# Fitting a minibinder to bacterial MsrB

The starting design is a 64-residue minibinder that rests its second and third helices and its C-terminal tail against bacterial peptide methionine sulfoxide reductase, MsrB. All structures and changes in binding described here come from computation, not experiment.

Target: MSNNQDRPGQITDESLRERLSPEAYAVTRRAGTEPPFSGRYYDHHETGIYHCICCDAPLFSSEHKFDSGSGWPSYWQPVSGDALSVVRDTSHGMIREEVRCARCDAHLGHVFPDGPPPTGLRYCINSLSLDFKAAHK

Starting binder: DEKELEELVREIIRKMREKGLSDEPIREFVRGVIEGMKRSSPEKLKEKLKKFYEKLKNGRYIWL

Backbone model:
């Protein structure tokens, strides 16, 4: 009972492959990108928190979500300053800033300097890397 | 309608090629539109694609 509900923060590649859809695994663990307009959150407007699908860490709040027109969910900041890590990505002949979950290193997407105030940043994130949890009333 | 959506998609593809995008991003875009039509009305998707097209024309990075 409690053992089945308690995960002390250990995440194994094998457990992720068994739990995640092949598509979510490819995005989060193999740095894939979902097609634009294909995900469940690019046009999602409910109040709540988007969590890492791999480790359940809170990553983005609906309060920071905006409609970027890019075909992927977009946020102008994370839920907290330590939610993400950022690394340089030179794949596909481009220079981009890759965004990962700071807790479990899951690939989430990229951040760009063309976002709205106050940060001027656009965190462009794969829906397949997120699990939304609605706010209680 | 569906015809207007199809014409917009063709115009976006033409612009993507003008901007130098290779076949792979273009195929992924088409796949995404097909999947998007399953999740929303043609009118709503067309609205989103018009905004996408405006960002593409302005020369900033759009691709995740």
């Amino acid at each position: 009972m409690s053992n089945n509900q308690d995960r002390p923060g250990q995440i194994t590649d094998e457990s992720l492959r068994e739990r995640l859809s092949p598509e979510a695994y490819a995005v989060t663990r193999r740095a894939g990108t979902e097609p634009p307009f294909s995900g469940r959150y690019y046009d999602h407007h409910e109040t709540g928190i988007y969590h890492c699908i791999c480790c359940d860490a809170p990553l983005f709040s609906s309060e920071h979500k905006f409609d970027s027109g890019s075909g992927w969910p977009s946020y102008w900041q994370p839920v907290s300053g330590d939610a993400l890590s950022v690394v340089r990505d030179t794949s596909h002949g481009m220079i981009r800033e890759e965004v990962r979950c700071a807790r479990c290193d899951a690939h989430l997407g990229h951040v760009f300097p063309d976002g709205p105030p106050p940060t001027g940043l656009r965190y462009c994130i794969n829906s397949l890397s997120l699990d939304f949890k609605a706010a209680h009333k | 309608d569906e015809k207007e959506l199809e014409e917009l998609v063709r115009e976006i593809i033409r612009k993507m090629r003008e901007k130098g995008l290779s076949d792979e991003p273009i195929r992924e875009f088409v796949r995404g539109v097909i999947e998007g039509m399953k999740r929303s009305s043609p009118e709503k998707l067309k609205e989103k694609l018009k905004k996408f097209y405006e960002k593409l024309k302005n020369g900033r990075y759009i691709w995740l």

Binder helix 2 follows the target loop from Pro35 to Ser38, and binder Phe29, Leu45, Lys48, Leu49 and Phe52 gather around target Phe37. Helix 3 also forms salt bridges with target Asp43 and Asp67. The tail ends with Leu64 in a pocket lined by target Thr33, Trp72, Gly109, His110, Cys124 and Asn126.

Every replacement is made in the binder, on the best design so far, called the template.

## The helices and their connecting loop

The first design is p.Phe29Ile + p.Lys51Leu + p.Ile62Leu. Phe29 rests on target Phe37, Lys51 forms a salt bridge and hydrogen bond with target Asp67, and Ile62 meets target Ser70. The predicted effect is roughly neutral for binding, so the template stays. Ile29 only grazes the target and Leu51 gives up the polar bonds, while Leu62 adds target Ser68 and Arg122. Gains and losses may cancel.

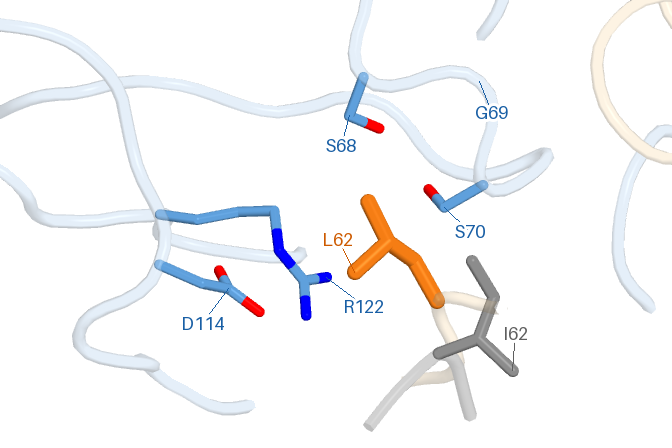
The p.Ile62Leu site near target Ser68, Ser70 and Arg122, with the old side chain gray, the new one orange and target residues blue. Each close-up shows one of several predicted models, with close polar atoms joined by dashes; the text counts only contacts that most of the models share.

In p.Glu28Leu, the outgoing helix 2 glutamate only brushes target Pro35 and Pro36. Relative to the template, predicted binding improves greatly, and this becomes the new template. Leu28 settles against target Thr33 and Pro35. A proline ring and a threonine methyl offer nonpolar surface, which leucine can probably cover without the cost of stripping water from a charge.

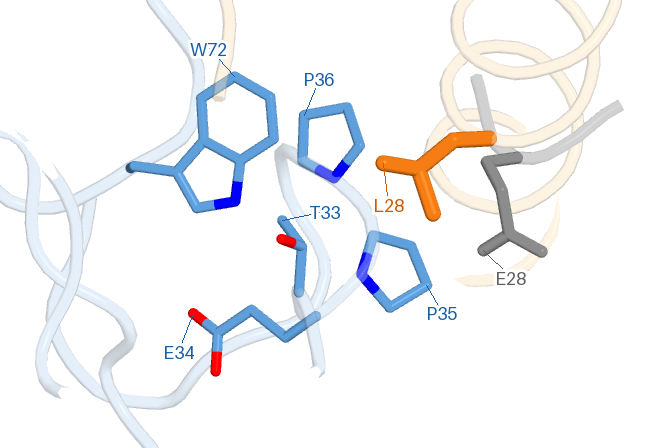
The p.Glu28Leu site beside target Thr33, Glu34, Pro35 and Pro36.

Next, p.Gly36Gln + p.Lys51Arg changes residues that, in this template, lightly touch target Phe37 and Asp67, respectively. Basically, the pair pushes predicted binding downward and is dropped. Gln36 hydrogen-bonds to the target Phe37 backbone and Arg51 pairs with Asp67, but binder Glu35 and Arg39 lose their packing against target Ser38, and binder Leu45 leaves Phe37. Adding a side chain where glycine had none may displace its neighbors, though neither replacement is tested alone.

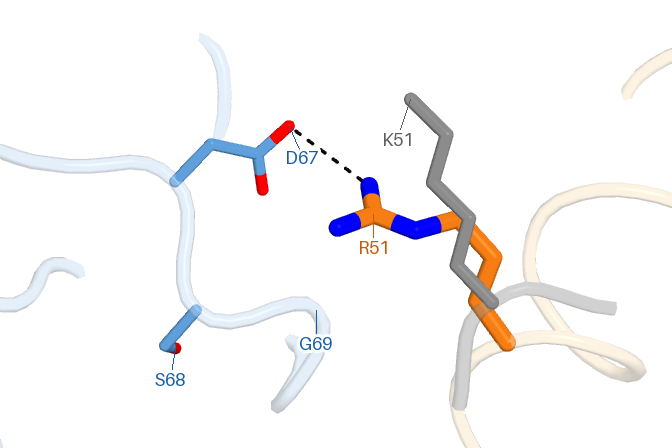
The p.Lys51Arg site with target Asp67, Ser68 and Gly69.

The replacement p.Ser40Tyr falls in the loop between these helices, where serine has no lasting target contact. By prediction it likely favors complex formation, and it joins the template. Tyr40 only skims target Phe37, Tyr42 and Asp43, but binder Arg39 gains a hydrogen bond to the Phe37 backbone, Lys48 reaches target Tyr42 and Leu28 reaches target Glu34. Some packing by binder Arg39 and Leu45 is lost, so the benefit may come from a reseating of the surrounding interface.

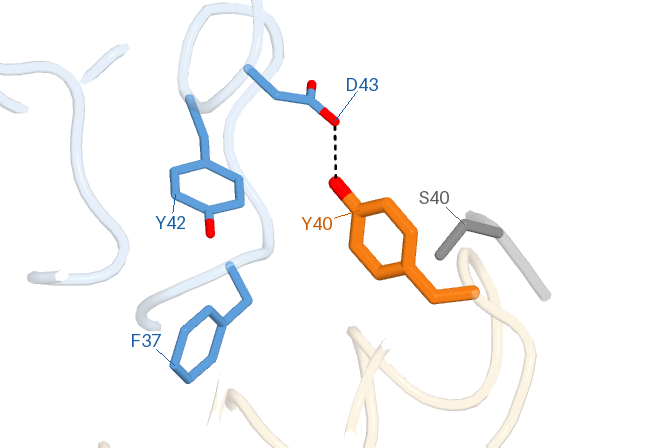
The p.Ser40Tyr site with target Phe37, Tyr42 and Asp43.

## Around target Trp72 and Phe37

In the tail, p.Trp63Phe shrinks a ring that lies against target Trp72 and Met94. Checked in silico, it looks like a wash, and the template keeps tryptophan. Phe63 retains Trp72 but lets go of Met94, suggesting that the smaller ring supplies most of what this position contributes.

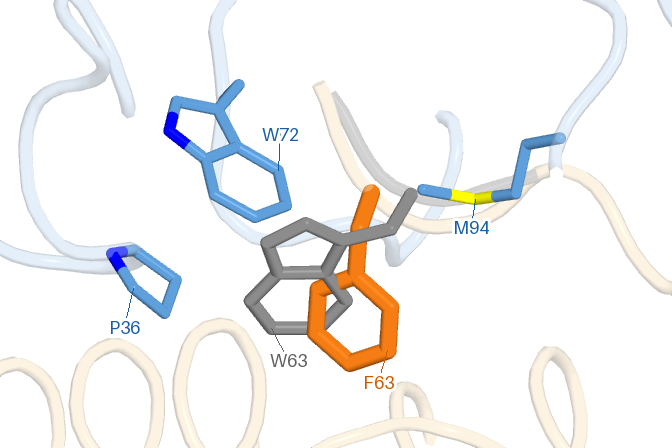
The p.Trp63Phe site with target Pro36, Trp72 and Met94.

The design p.Phe29Met + p.Glu35Gln + p.Lys51Asn alters the contacts with target Phe37, Ser38 and Asp67, respectively. This variant is predicted to bind less strongly than the template and is set aside. Met29 keeps Phe37 and adds target Pro36, and Gln35 keeps Ser38, but the short, neutral Asn51 cannot form the salt bridge. That loss is a possible cause, although the earlier design with Leu51 absorbs it in different company.

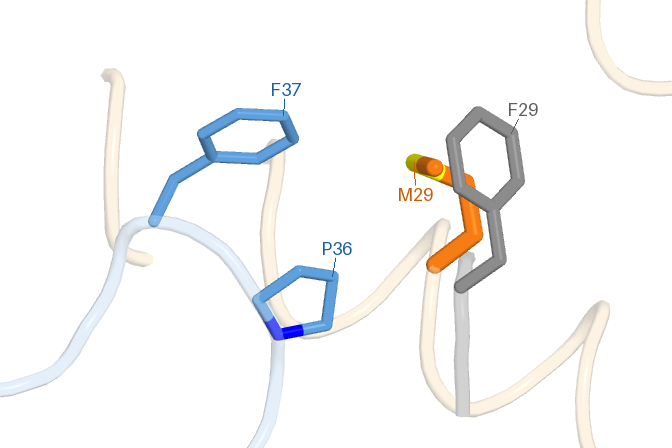
The p.Phe29Met site with target Pro36 and Phe37.

## The terminal pocket and its surroundings

Take p.Leu28Tyr + p.Lys48Ile + p.Leu64Tyr. Leu28 covers target Thr33 through Pro35, Lys48 lies along target Phe37 and Tyr42, and Leu64 occupies the pocket. The computed effect is strongly unfavorable for binding, and nothing carries forward. Ile48 keeps its partners, but Tyr28 holds only Thr33, and Tyr64 sits outside the pocket against target His92 and Met94. Binder Arg39 also loses hydrogen bonds to the target backbone. The terminal ring may be too large to fit.

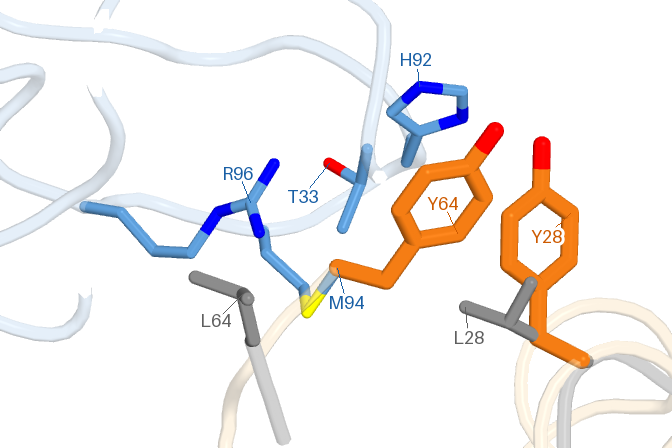
The p.Leu64Tyr and p.Leu28Tyr sites with target Thr33, His92, Met94 and Arg96, the old binder overlaid on the new pose.

With p.Leu28Met + p.Lys51Arg + p.Leu64Phe, the same leucines change, along with the lysine paired to target Asp67. Modelled binding deteriorates sharply relative to the template, which stays. Arg51 preserves the salt bridge and Met28 still covers target Thr33 and Pro35, whereas Phe64 loses target Gly109, His110 and Cys124. Excess bulk at the terminus is again a reasonable suspect.

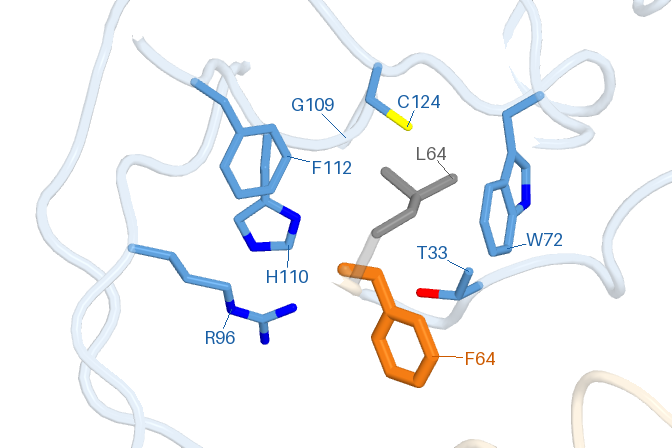
The p.Leu64Phe site with target Thr33, Trp72, Gly109, His110 and Cys124.

The design p.Lys48Phe + p.Leu49Val + p.Leu64Lys changes helix 3 residues touching target Phe37, plus the pocket leucine. Basically, it pushes predicted binding far downward and is discarded. No reliable bound arrangement emerges, so contacts cannot explain the result.

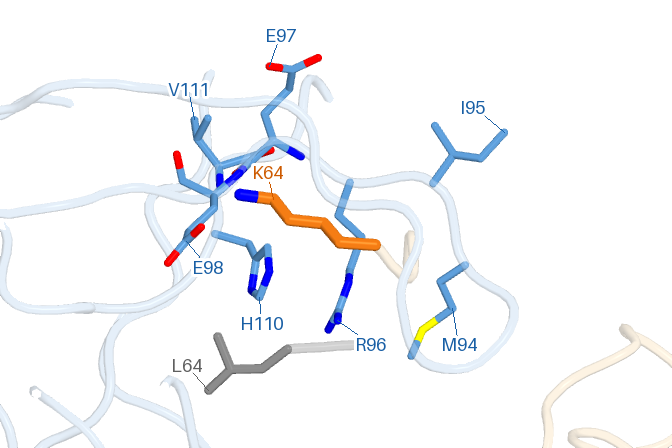
The p.Leu64Lys variant superimposed on the earlier design's pose, with target Met94, Arg96, Glu98 and His110.

In p.Leu28Gln + p.Lys55Glu + p.Leu64Ile, the leucines at target Pro35 and in the pocket change together with a helix 3 lysine that grazes target Ser68 and Gly69. The combination is expected to strongly disfavor complex formation and is not kept. Gln28 trades its packing for a hydrogen bond to the target Thr33 backbone, Glu55 meets Gly69, and Ile64 retains only target Trp72. Branching close to the backbone may suit the pocket poorly, but the other replacements could share the blame.

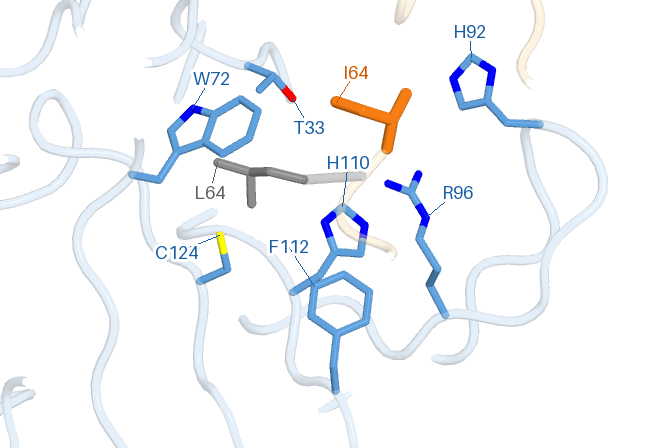
The p.Leu64Ile site with target Thr33, Trp72, Arg96 and Cys124.

On its own, p.Leu64Glu swaps the pocket leucine for an acid. In silico it looks like a downgrade, so leucine stays. Glu64 keeps most pocket contacts and adds hydrogen bonds to target Thr33, His107 and Asn126. Presumably these do not repay the cost of burying a carboxylate.

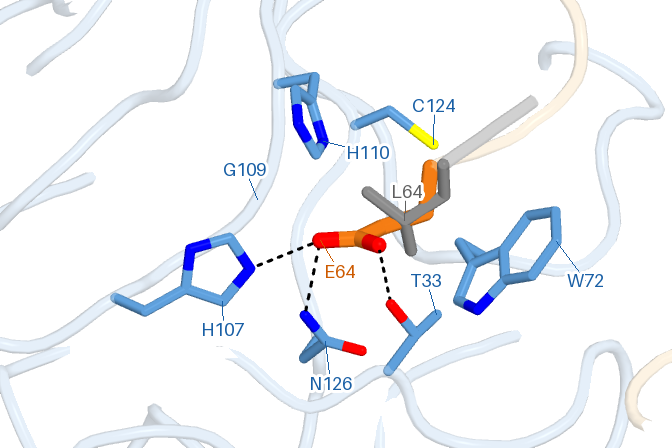
The p.Leu64Glu site with target Thr33, Trp72, His107 and Asn126.

The replacement p.Leu21Val shortens a binder loop residue that just reaches target Met94. The variant is predicted to bind about as strongly as the template, which is retained. Val21 has no persistent target contact, so the original touch probably matters little.

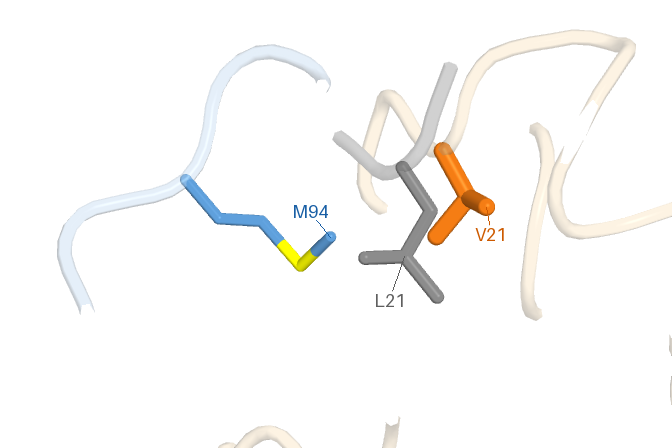
The p.Leu21Val site with target Met94.

The design p.Trp63Phe + p.Leu64Ala trims both the ring against target Trp72 and Met94 and the pocket leucine. The predicted effect is favorable for binding, and both enter the template. Phe63 keeps Trp72, while Ala64 touches target Trp72 and Cys124 and forms a backbone hydrogen bond with Thr33. Since p.Trp63Phe alone is neutral on the same template, alanine appears to make the difference, at least alongside Phe63. A methyl side chain may let the backbone itself settle into the pocket.

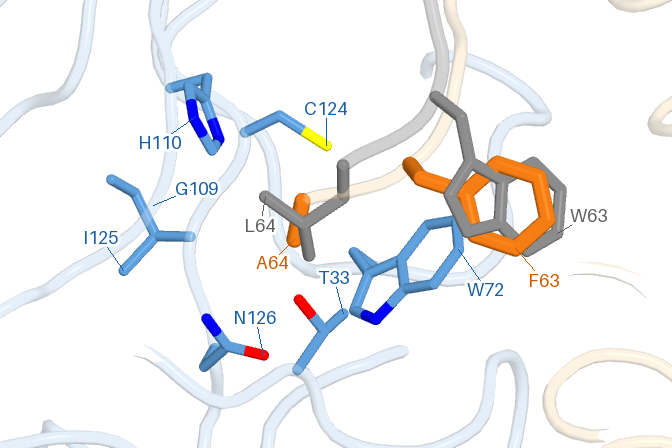
The p.Leu64Ala and p.Trp63Phe sites with target Thr33, Trp72, His110 and Cys124.

## The target Ser70 loop and the binder's helical body

Next is p.Pro42Val + p.Lys55Met + p.Ile62Pro. Pro42, in helix 3, has no stable target contact. Lys55 now lies against target Ser68, Ser70 and the like-charged Arg122 while pairing with Asp114, and Ile62 skims target Ser70, Trp72, Arg122 and Cys124. Relative to the template, computed binding improves, and all are adopted. Met55 rests on target Gly69 and Ser70, Pro62 meets Ser70, and Val42 stays off the interface. Removing the lysine's repulsion and stiffening the tail could both help, although binder Arg60 now approaches Arg122.

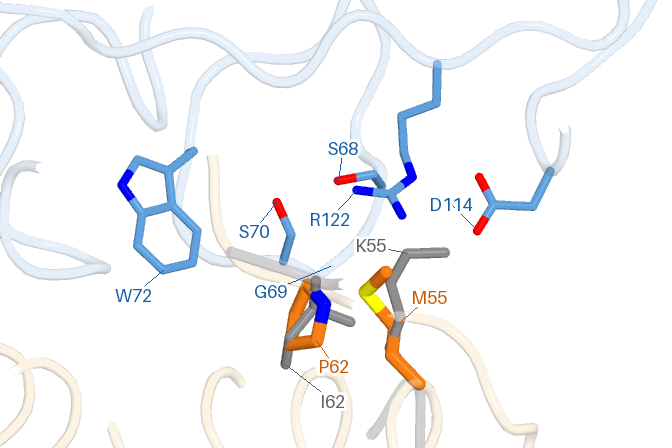
The p.Lys55Met and p.Ile62Pro sites with target Gly69, Ser70, Asp114 and Arg122.

The design p.Asp1Ser + p.Pro25Glu + p.Val30Leu changes the N-terminus and helix 2, at positions without steady target partners. Basically, it pushes predicted binding upward and becomes the template. Glu25 merely brushes target Met94, and binder Tyr61 gains a hydrogen bond to target Arg96. Direct contacts explain little here; glutamate and leucine generally suit helices better than proline and valine, so the effect may be structural.

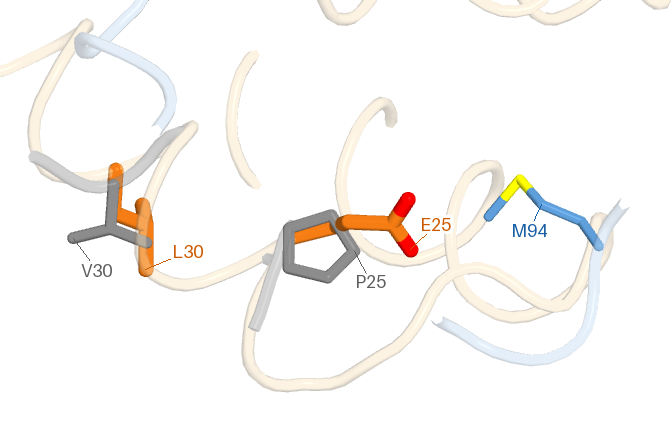
The p.Pro25Glu and p.Val30Leu sites with target Met94.

In p.Leu49Gln + p.Phe52Leu, both outgoing helix 3 residues press against target Phe37, and Phe52 also touches target Ser70 and shares a backbone hydrogen bond with Gly69. The pair is predicted to heavily disfavor complex formation and is rejected. Gln49 hardly reaches Phe37, Leu52 leaves it, and binder Met55 and Pro62 lose their hold on Gly69 and Ser70, respectively. Together, the original hydrophobic residues probably brace the binder across both target loops.

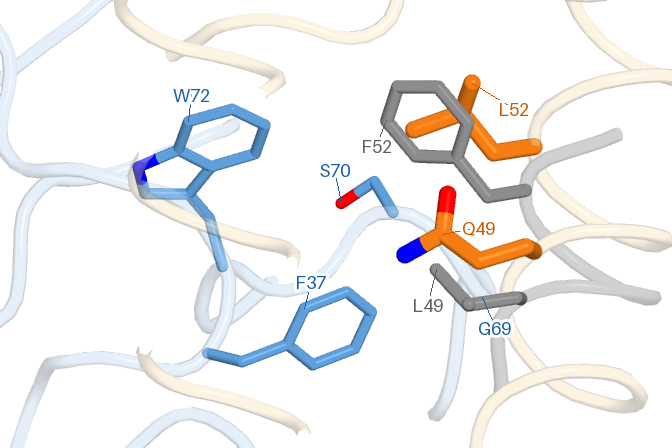
The p.Phe52Leu and p.Leu49Gln sites with target Phe37, Gly69, Ser70 and Trp72.

## The whole interface

The best design overall carries p.Asp1Ser + p.Pro25Glu + p.Glu28Leu + p.Val30Leu + p.Ser40Tyr + p.Pro42Val + p.Lys55Met + p.Ile62Pro + p.Trp63Phe + p.Leu64Ala. It is predicted to bind far better than the start, with a confidently modelled interface.

Final binder: SEKELEELVREIIRKMREKGLSDEEIRLFLRGVIEGMKRYSVEKLKEKLKKFYEMLKNGRYPFA

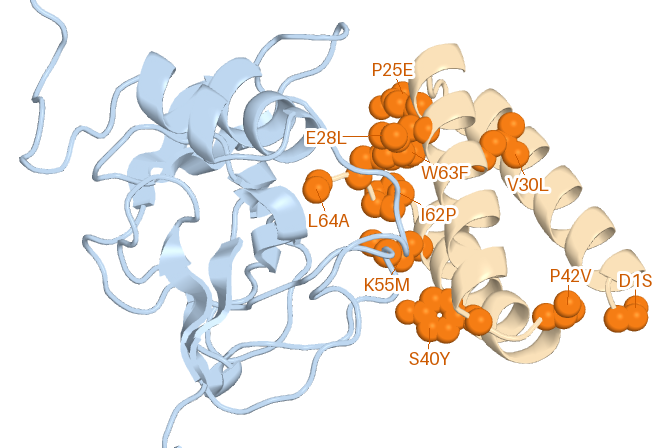
The final complex, with the target pale blue, the binder pale orange and side chains that differ from the start as orange spheres.

The predictions favor hydrophobic cover for MsrB's loops: binder Leu28 over target Thr33 and Pro35, and binder Leu49 and Phe52 at target Phe37. They also favor binder Tyr40 beside target Tyr42 and Asp43. Binder Arg39, Lys48 and Lys51 supply polar contacts around this patch, while Met55 and Pro62, by target Ser70, are supported only as part of a group.

In the tail, the favored arrangement keeps Tyr61 against target Arg96 and Phe112, an aromatic residue 63 against target Trp72, and a small alanine at position 64. The predictions argue against burying an acid in that pocket and, with less certainty because other replacements accompany them, against an aromatic, beta-branched or basic residue there. They likewise discourage making the Leu49 and Phe52 pair smaller and more polar.